# Reshaping a minibinder against DarP

An arginine on one of the target's helices offers a binder two kinds of chemistry: a long hydrocarbon stem for nonpolar side chains to lean on, and a positive tip for acidic ones to pair with. It belongs to the dual-action ribosomal maturation protein DarP from Psychromonas, approached here with a 73-residue minibinder.

Target sequence: MNKKVVEVVEDEISKSQIKRDAEALKLVGRELVALNKKQLAQIPASESLFHAISVAHKISGKHEALRRQIQYIGKVLRTEDIDVIQTALDKLNNKHQQLTHATQNLELLRDQLIELGDNKVEQLLVEYPQLDRQKLRQLVRQANKEKKLEKPAKAAKDLFTYLKPICL

Starting binder sequence: DEEEDEEEAKERAKLIAFIAKDLIEEKGGSDPEEAEKLAKAIQEKWEEYKNLYGESYISFKDAYKKLEKLLKQ

Predicted complex (target, then binder):
Amino acid sequence: MNKKVVEVVEDEISKSQIKRDAEALKLVGRELVALNKKQLAQIPASESLFHAISVAHKISGKHEALRRQIQYIGKVLRTEDIDVIQTALDKLNNKHQQLTHATQNLELLRDQLIELGDNKVEQLLVEYPQLDRQKLRQLVRQANKEKKLEKPAKAAKDLFTYLKPICL
Amino acid sequence: DEEEDEEEAKERAKLIAFIAKDLIEEKGGSDPEEAEKLAKAIQEKWEEYKNLYGESYISFKDAYKKLEKLLKQ
């Protein structure tokens, strides 16, 4: 019971740990393959890892081959400094999350303008006086009209594009 | 600077959508045909995101979360 039980428990823990680590590394590999060239340049990785990622990009339309390449990247990651790579990925994701949150807040503002009309426009102009009152009112009224008529939301898109460089 | 051109960004959006779909299917989360439809919907949202943000960008984590949420509804 002593050594044999401990060995069985250690073997079971070891299998579970290896499986979890392998799936984590495969997920990291997916995140790396999804990055563009500018983002990849921020990742402190070996030349062999960058080469494996470049192969994945070349075969991206061949789904079976891409699956195998991502599994291979996960194996290559076993010899990389995963903590440093994960820290770099976290920095990239934090920048993206901040932009996503700001964009979602701007989408909510757009929707409030369309729903509440002139009262919300005047509130916004207090905070952002550089916005053009006439242009805002025109876009808001047109977007409201398009929404009621179930037309494509061209004015809502234009409103968001107008707000973005000032309010985002 | 090394900004991604429009054609490269579209190819990367397809790549991200496929990787997210493949992960969802691997976890046994959905009918493969439903996952494929939703991955295609993310690719189609690509143009909307480019127009909104000025850079054509969906992170893998965001694409995965959107597909997972849509498949559970």

The arginine is target R30. In the starting design, binder I19, L23 and F60 gather around it, and binder E26 pairs with its charge. All structures and binding changes described here are computed predictions, not measurements.

Each mutant is made from the current lead, the best design so far, and compared with it. Mutated positions always belong to the binder.

## 1. Position 19

The predicted effect of I to L at position 19 on binding is favorable. In the binder's first helix, isoleucine rests against target R30, V33 and I70. Leucine keeps these partners and adds target A34, although binder L15 loses touch with target L66.

The two side chains are equal in size, but leucine branches farther from the backbone, which may suit both the helix and this largely nonpolar patch. The mutant becomes the current lead.

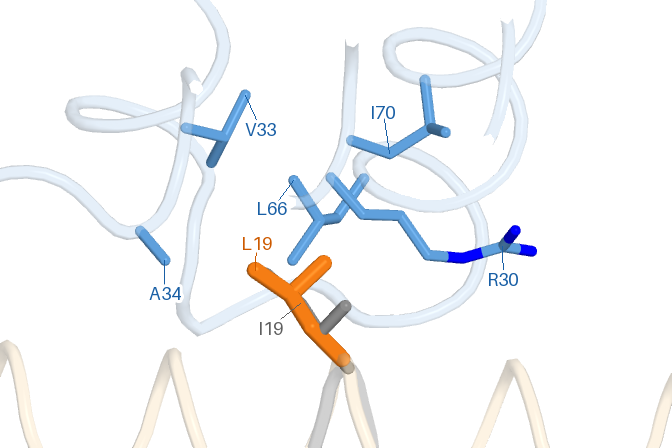
I to L at position 19, with the old side chain in gray, the new one in orange, and target R30, V33, A34, L66 and I70 in blue. Each close-up shows one of several predicted models, with close polar atoms joined by dashes; the text follows the consensus of the predictions, so the two can differ.

## 2. Positions 50, 65 and 66

Together, K to V at position 50, K to E at position 65 and K to L at position 66 leave the design a much stronger predicted binder. These positions, in the second and third helices, make no lasting target contact before or after. Elsewhere, binder Y57 gains target T103, and binder K61 loses its salt bridge to target E31.

The contacts do not explain so large a gain. Shedding positive charge may help near a site rich in basic residues, but no single mutation can take the credit. All three are carried forward.

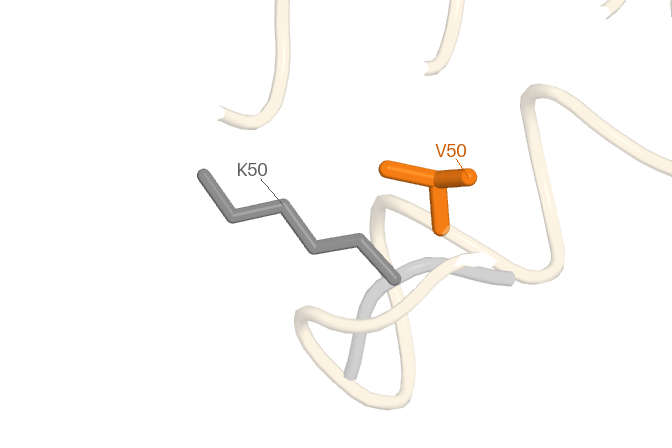
K to V at position 50, with no target residue near enough to show.

## 3. Positions 19, 23 and 61

Judged against the current lead, L to Y at position 19, L to F at position 23 and K to S at position 61 bring a large reduction in predicted binding. In the lead, L19 sits against target V33, A34 and I70, L23 meets target R30, and K61 only grazes target N93 and Q97.

The mutant cannot be placed reliably on the target, so its contacts are unknown. Two bulky rings on one face of the first helix could plausibly crowd the interface. The lead is unchanged.

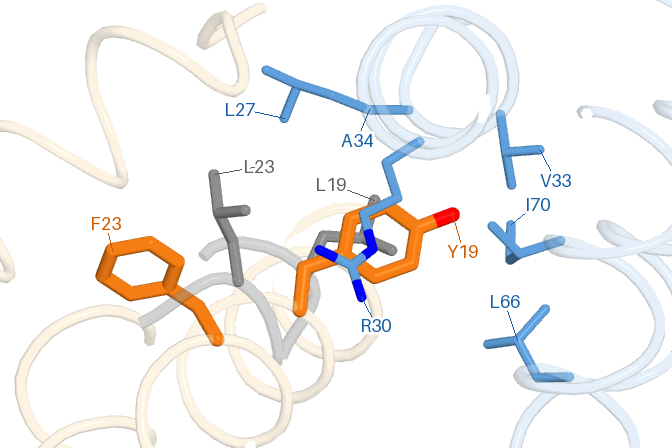
L to Y at position 19 and L to F at position 23, beside target L27, R30, V33, A34, L66 and I70.

## 4. Positions 4, 15 and 18

With E to Y at position 4, L to T at position 15 and F to S at position 18, computed binding is likely far worse than the lead's. Position 4 gives up a faint contact with target N36. L15 lies against target V33, whereas threonine hydrogen-bonds to target S60. F18 covers target H63, L66 and R67, whereas serine bonds to the backbone of target S60.

The new hydrogen bonds probably cannot repay the lost nonpolar packing, since polar groups must give up bonds to water to form them. None of these mutations is kept.

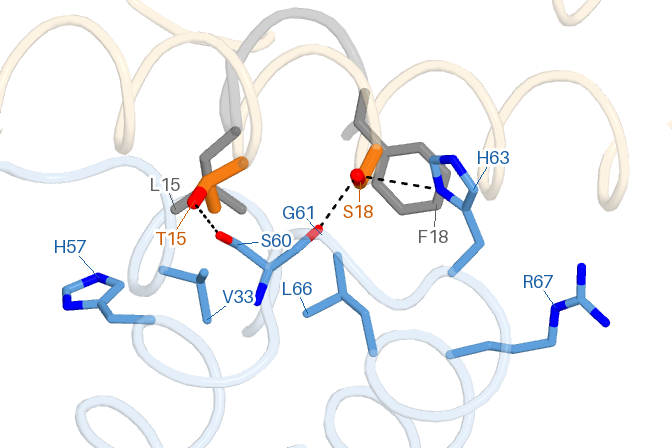
F to S at position 18 and L to T at position 15, near target V33, S60, H63, L66 and R67.

## 5. Positions 16, 18 and 62

The modelled effect of I to M at position 16, F to K at position 18 and D to Y at position 62 is strongly detrimental to binding. Methionine preserves the contact with target A34, and position 62 trades a hydrogen bond to target Q97 for packing against target H96.

Lysine at 18, like serine before it, leaves the ring's partners for the backbone of target S60. This again suggests that F18 matters, although neither mutant changes it alone. The lead stands.

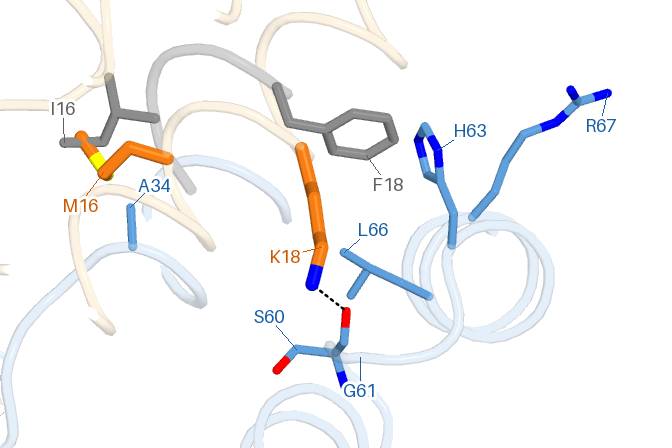
F to K at position 18 and I to M at position 16, with target A34, S60, H63, L66 and R67.

## 6. Position 60

F to N at position 60 leaves the design a much weaker predicted binder. From the third helix, phenylalanine lies across target L27, R30 and E31. Asparagine instead hydrogen-bonds to the backbone of target L27. The binder shifts, and its I16, E55 and Y57 lose target A34, K164 and T103, respectively.

Here the loss traces to one mutation, which is dropped. A small polar amide probably cannot replace a broad nonpolar surface against leucine and the stems of charged side chains.

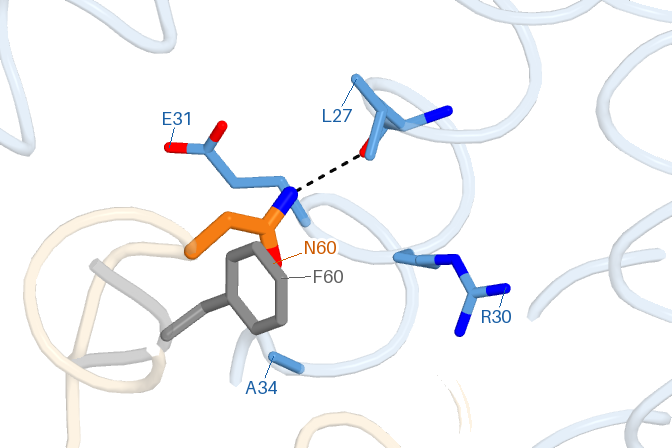
F to N at position 60, facing target L27, R30, E31 and A34.

## 7. Position 51

Compared with the current lead, the predicted effect of N to Q at position 51 is about neutral. In the second helix, the backbone of N51 hydrogen-bonds to target K157, while glutamine has no persistent partner. That bond appears to contribute little. The lead keeps its asparagine.

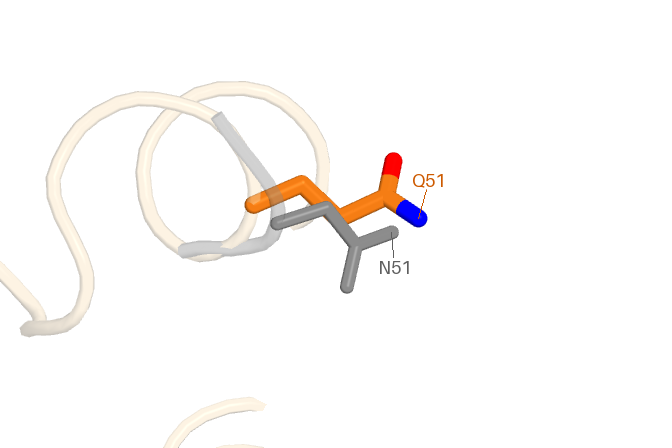
N to Q at position 51, with no target residue within drawing distance.

## 8. Position 12

With R to K at position 12, modelled binding is likely worse than the lead's. This first-helix arginine hydrogen-bonds to the backbone of target A34 and rests against target N36. Lysine merely brushes both.

Because the charge is conserved, the difference probably lies in arginine's longer reach and its flat, hydrogen-bonding tip. R12 stays.

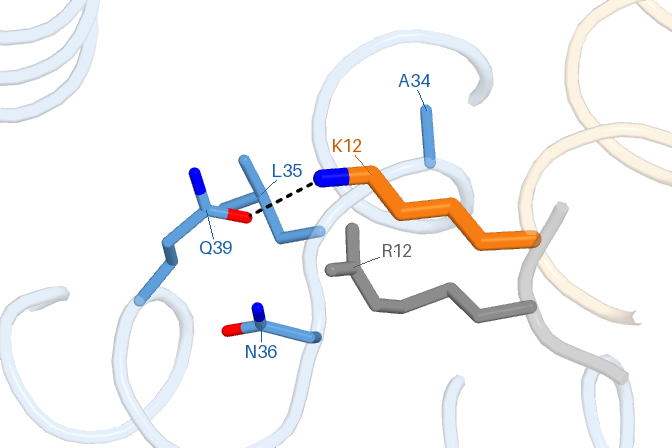
R to K at position 12, next to target A34, L35, N36 and Q39.

## 9. Positions 2, 19 and 60

The expected effect of E to M at position 2, L to F at position 19 and F to I at position 60 on binding is highly detrimental. Position 2 has no stable contact in either form. Phenylalanine at 19 keeps target V33 and I70 and adds R30 and L66, but leaves A34. Isoleucine at 60 touches target A34 in place of L27, R30 and E31, and binder I16 loses target A34.

Both core positions remain hydrophobic, so shape probably matters as well as greasiness. The mutant is set aside.

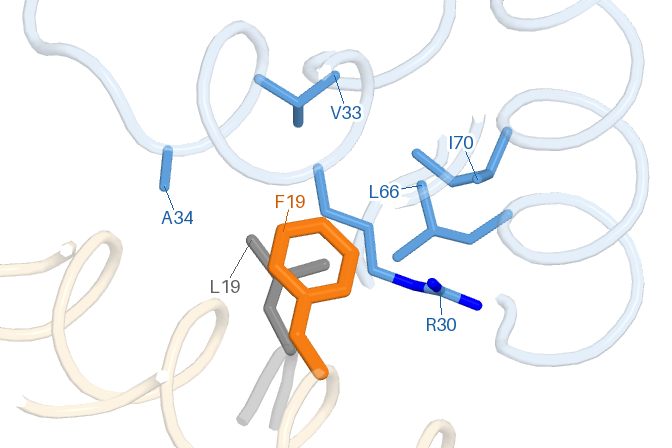
L to F at position 19, among target R30, V33, A34, L66 and I70.

## 10. Positions 26, 52 and 55

E to D at position 26, L to K at position 52 and E to K at position 55 leave a much weaker binder in the prediction. Aspartate preserves the loop's salt bridges to target K26 and R30, and remains near the like-charged target E23. Position 52 goes from skimming target K157 to a salt bridge with target E107, while position 55 loses its bridge to target K164.

The charge reversal at 55, or the added positive charge overall, may outweigh the new pairing. The lead is retained.

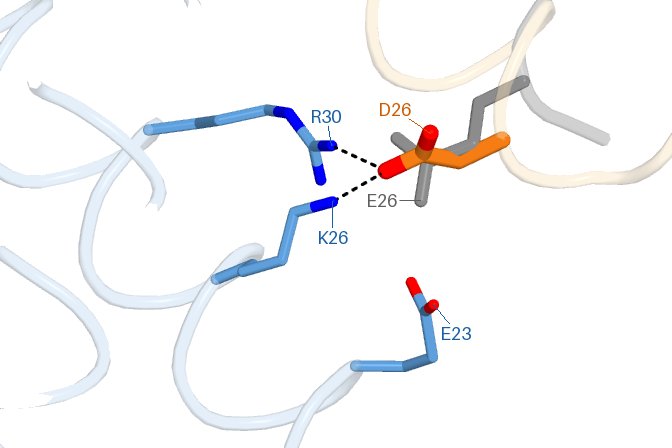
E to D at position 26, alongside target E23, K26 and R30.

## 11. Positions 26, 53 and 60

Relative to the lead, E to D at position 26, Y to D at position 53 and F to E at position 60 sharply reduce predicted binding. In the lead, E26 pairs with target K26 and R30, while Y53 hydrogen-bonds to target E107 and R110 and leans on target F160. F60 covers target L27, R30 and E31.

No trustworthy arrangement emerges for the mutant. Replacing two rings with acids probably sacrifices packing, and glutamate at 60 might also repel target E31. Nothing is carried forward.

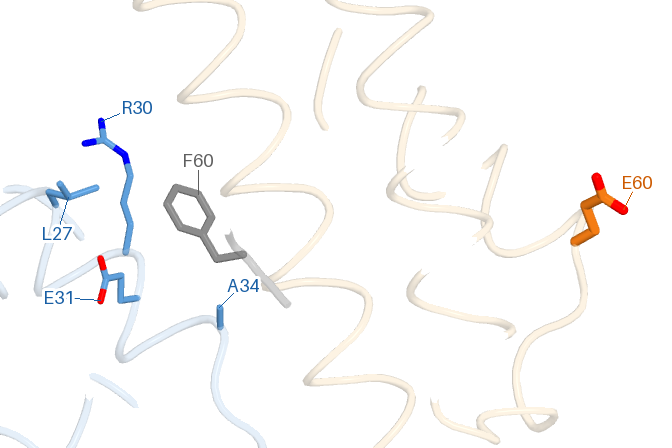
F to E at position 60, with the mutant overlaid on the earlier design's pose near target L27, R30, E31 and A34.

## 12. Positions 23, 51 and 60

With L to A at position 23, N to E at position 51 and F to M at position 60, computed binding is likely better than the lead's. Alanine still touches target R30, and position 51 loses its backbone bond to target K157. Methionine keeps target R30 and E31 and exchanges L27 for A34.

The binder settles differently: its L19 reaches target R30, its Y49 packs and hydrogen-bonds with target H96, and its E26 loses its salt bridges. Flexible, unbranched methionine may preserve packing that asparagine and isoleucine cannot, though its share of the gain is unknown. All three mutations enter the current lead.

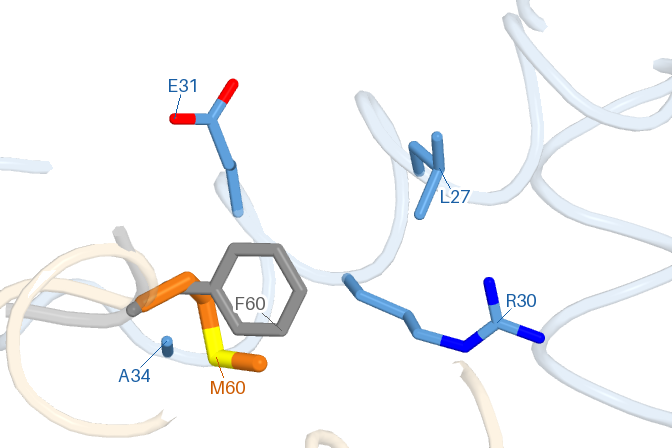
F to M at position 60, against target L27, R30, E31 and A34.

## 13. Positions 4, 52 and 55

The predicted effect of E to Y at position 4, L to Q at position 52 and E to L at position 55 is severely detrimental to binding. Position 4 loses its light touch on target N36, and position 52 swaps packing against target T103 for a glancing contact with target K157. E55 now bridges to target K38 and K95, whereas leucine meets target L99.

The binder moves, separating its Y49 from target H96 and its L15 from target S60. The new nonpolar contact apparently cannot offset these losses, and the lead remains.

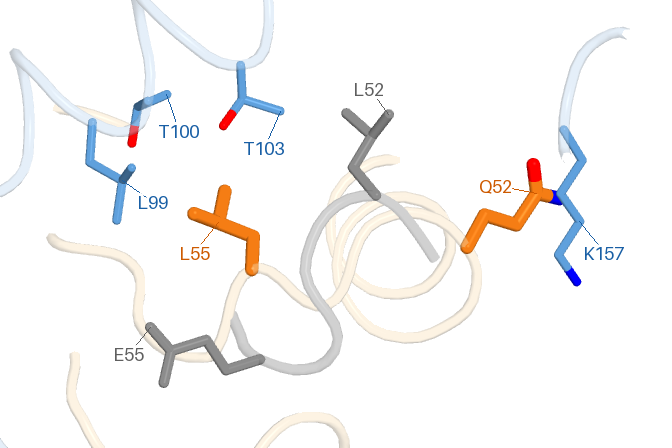
E to L at position 55 and L to Q at position 52, with the old binder overlaid on the new pose near target L99, T100, T103 and K157.

## 14. Positions 3, 16 and 55

E to S at position 3, I to K at position 16 and E to R at position 55 leave the design a far weaker predicted binder. Position 3 loses a salt bridge to target K38, and position 55 loses those to target K38 and K95. Lysine at 16 still touches target A34.

As the binder shifts, its R12 moves its hydrogen bond from the backbone of target A34 to that of L35, and its Y49 leaves target H96. Removing acids that face lysines is a plausible cause. The mutations are discarded.

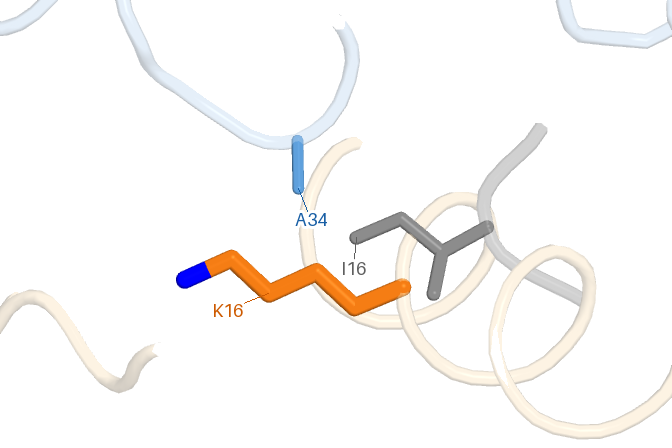
I to K at position 16, beside target A34.

## 15. Position 27

Judged against the lead, K to M at position 27 brings a large reduction in modelled binding. Neither side chain holds a target contact from this loop. Yet the binder repositions: its E26 regains target K26 and R30, its K21 approaches the like-charged target R67, and its L15 and Y49 lose target S60 and H96, respectively.

Direct contacts offer no explanation, so the effect may pass through the loop's shape. K27 stays.

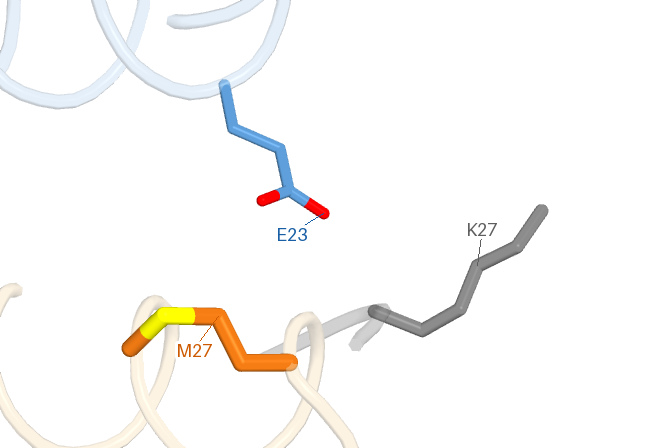
K to M at position 27, with the old binder overlaid on the new pose near target E23.

## What DarP wants from a binder

The best design overall is mutant 12, which also inherits the mutations of mutants 1 and 2. Its interface is modelled with confidence, and its predicted binding is far better than the starting design's.

Final binder sequence: DEEEDEEEAKERAKLIAFLAKDAIEEKGGSDPEEAEKLAKAIQEKWEEYVELYGESYISMKDAYELLEKLLKQ

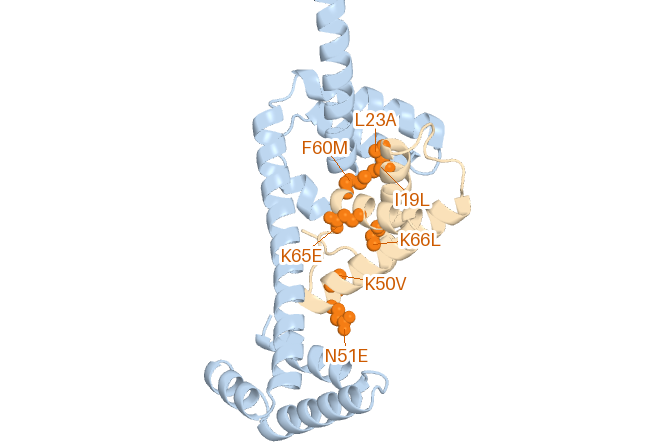
The final complex, with the target in pale blue, the binder in pale orange, and side chains that differ from the start as orange spheres.

The predictions favor a well-fitted nonpolar core over target R30, V33, A34 and I70, with leucine at binder position 19 and methionine or phenylalanine at 60. Binder L15 and I16 extend this surface, and the ring of binder F18 covers target H63, L66 and R67.

Around that core, they favor arginine at binder position 12 to reach the backbone of target A34. The best design also sets acids opposite basic residues, with binder D22 facing target R30 and R67, and binder E2, E3 and E55 facing the target lysines K37, K38 and K95. Binder Y49, Y57 and D62 surround target H96.

The predictions argue against a small polar residue at 60, lysine at 12 and methionine at 27. Less directly, because the mutations come in groups, they also disfavor aromatic rings at 19, polar replacements at 18, isoleucine or glutamate at 60, loss of the acid at 55 and added positive charge.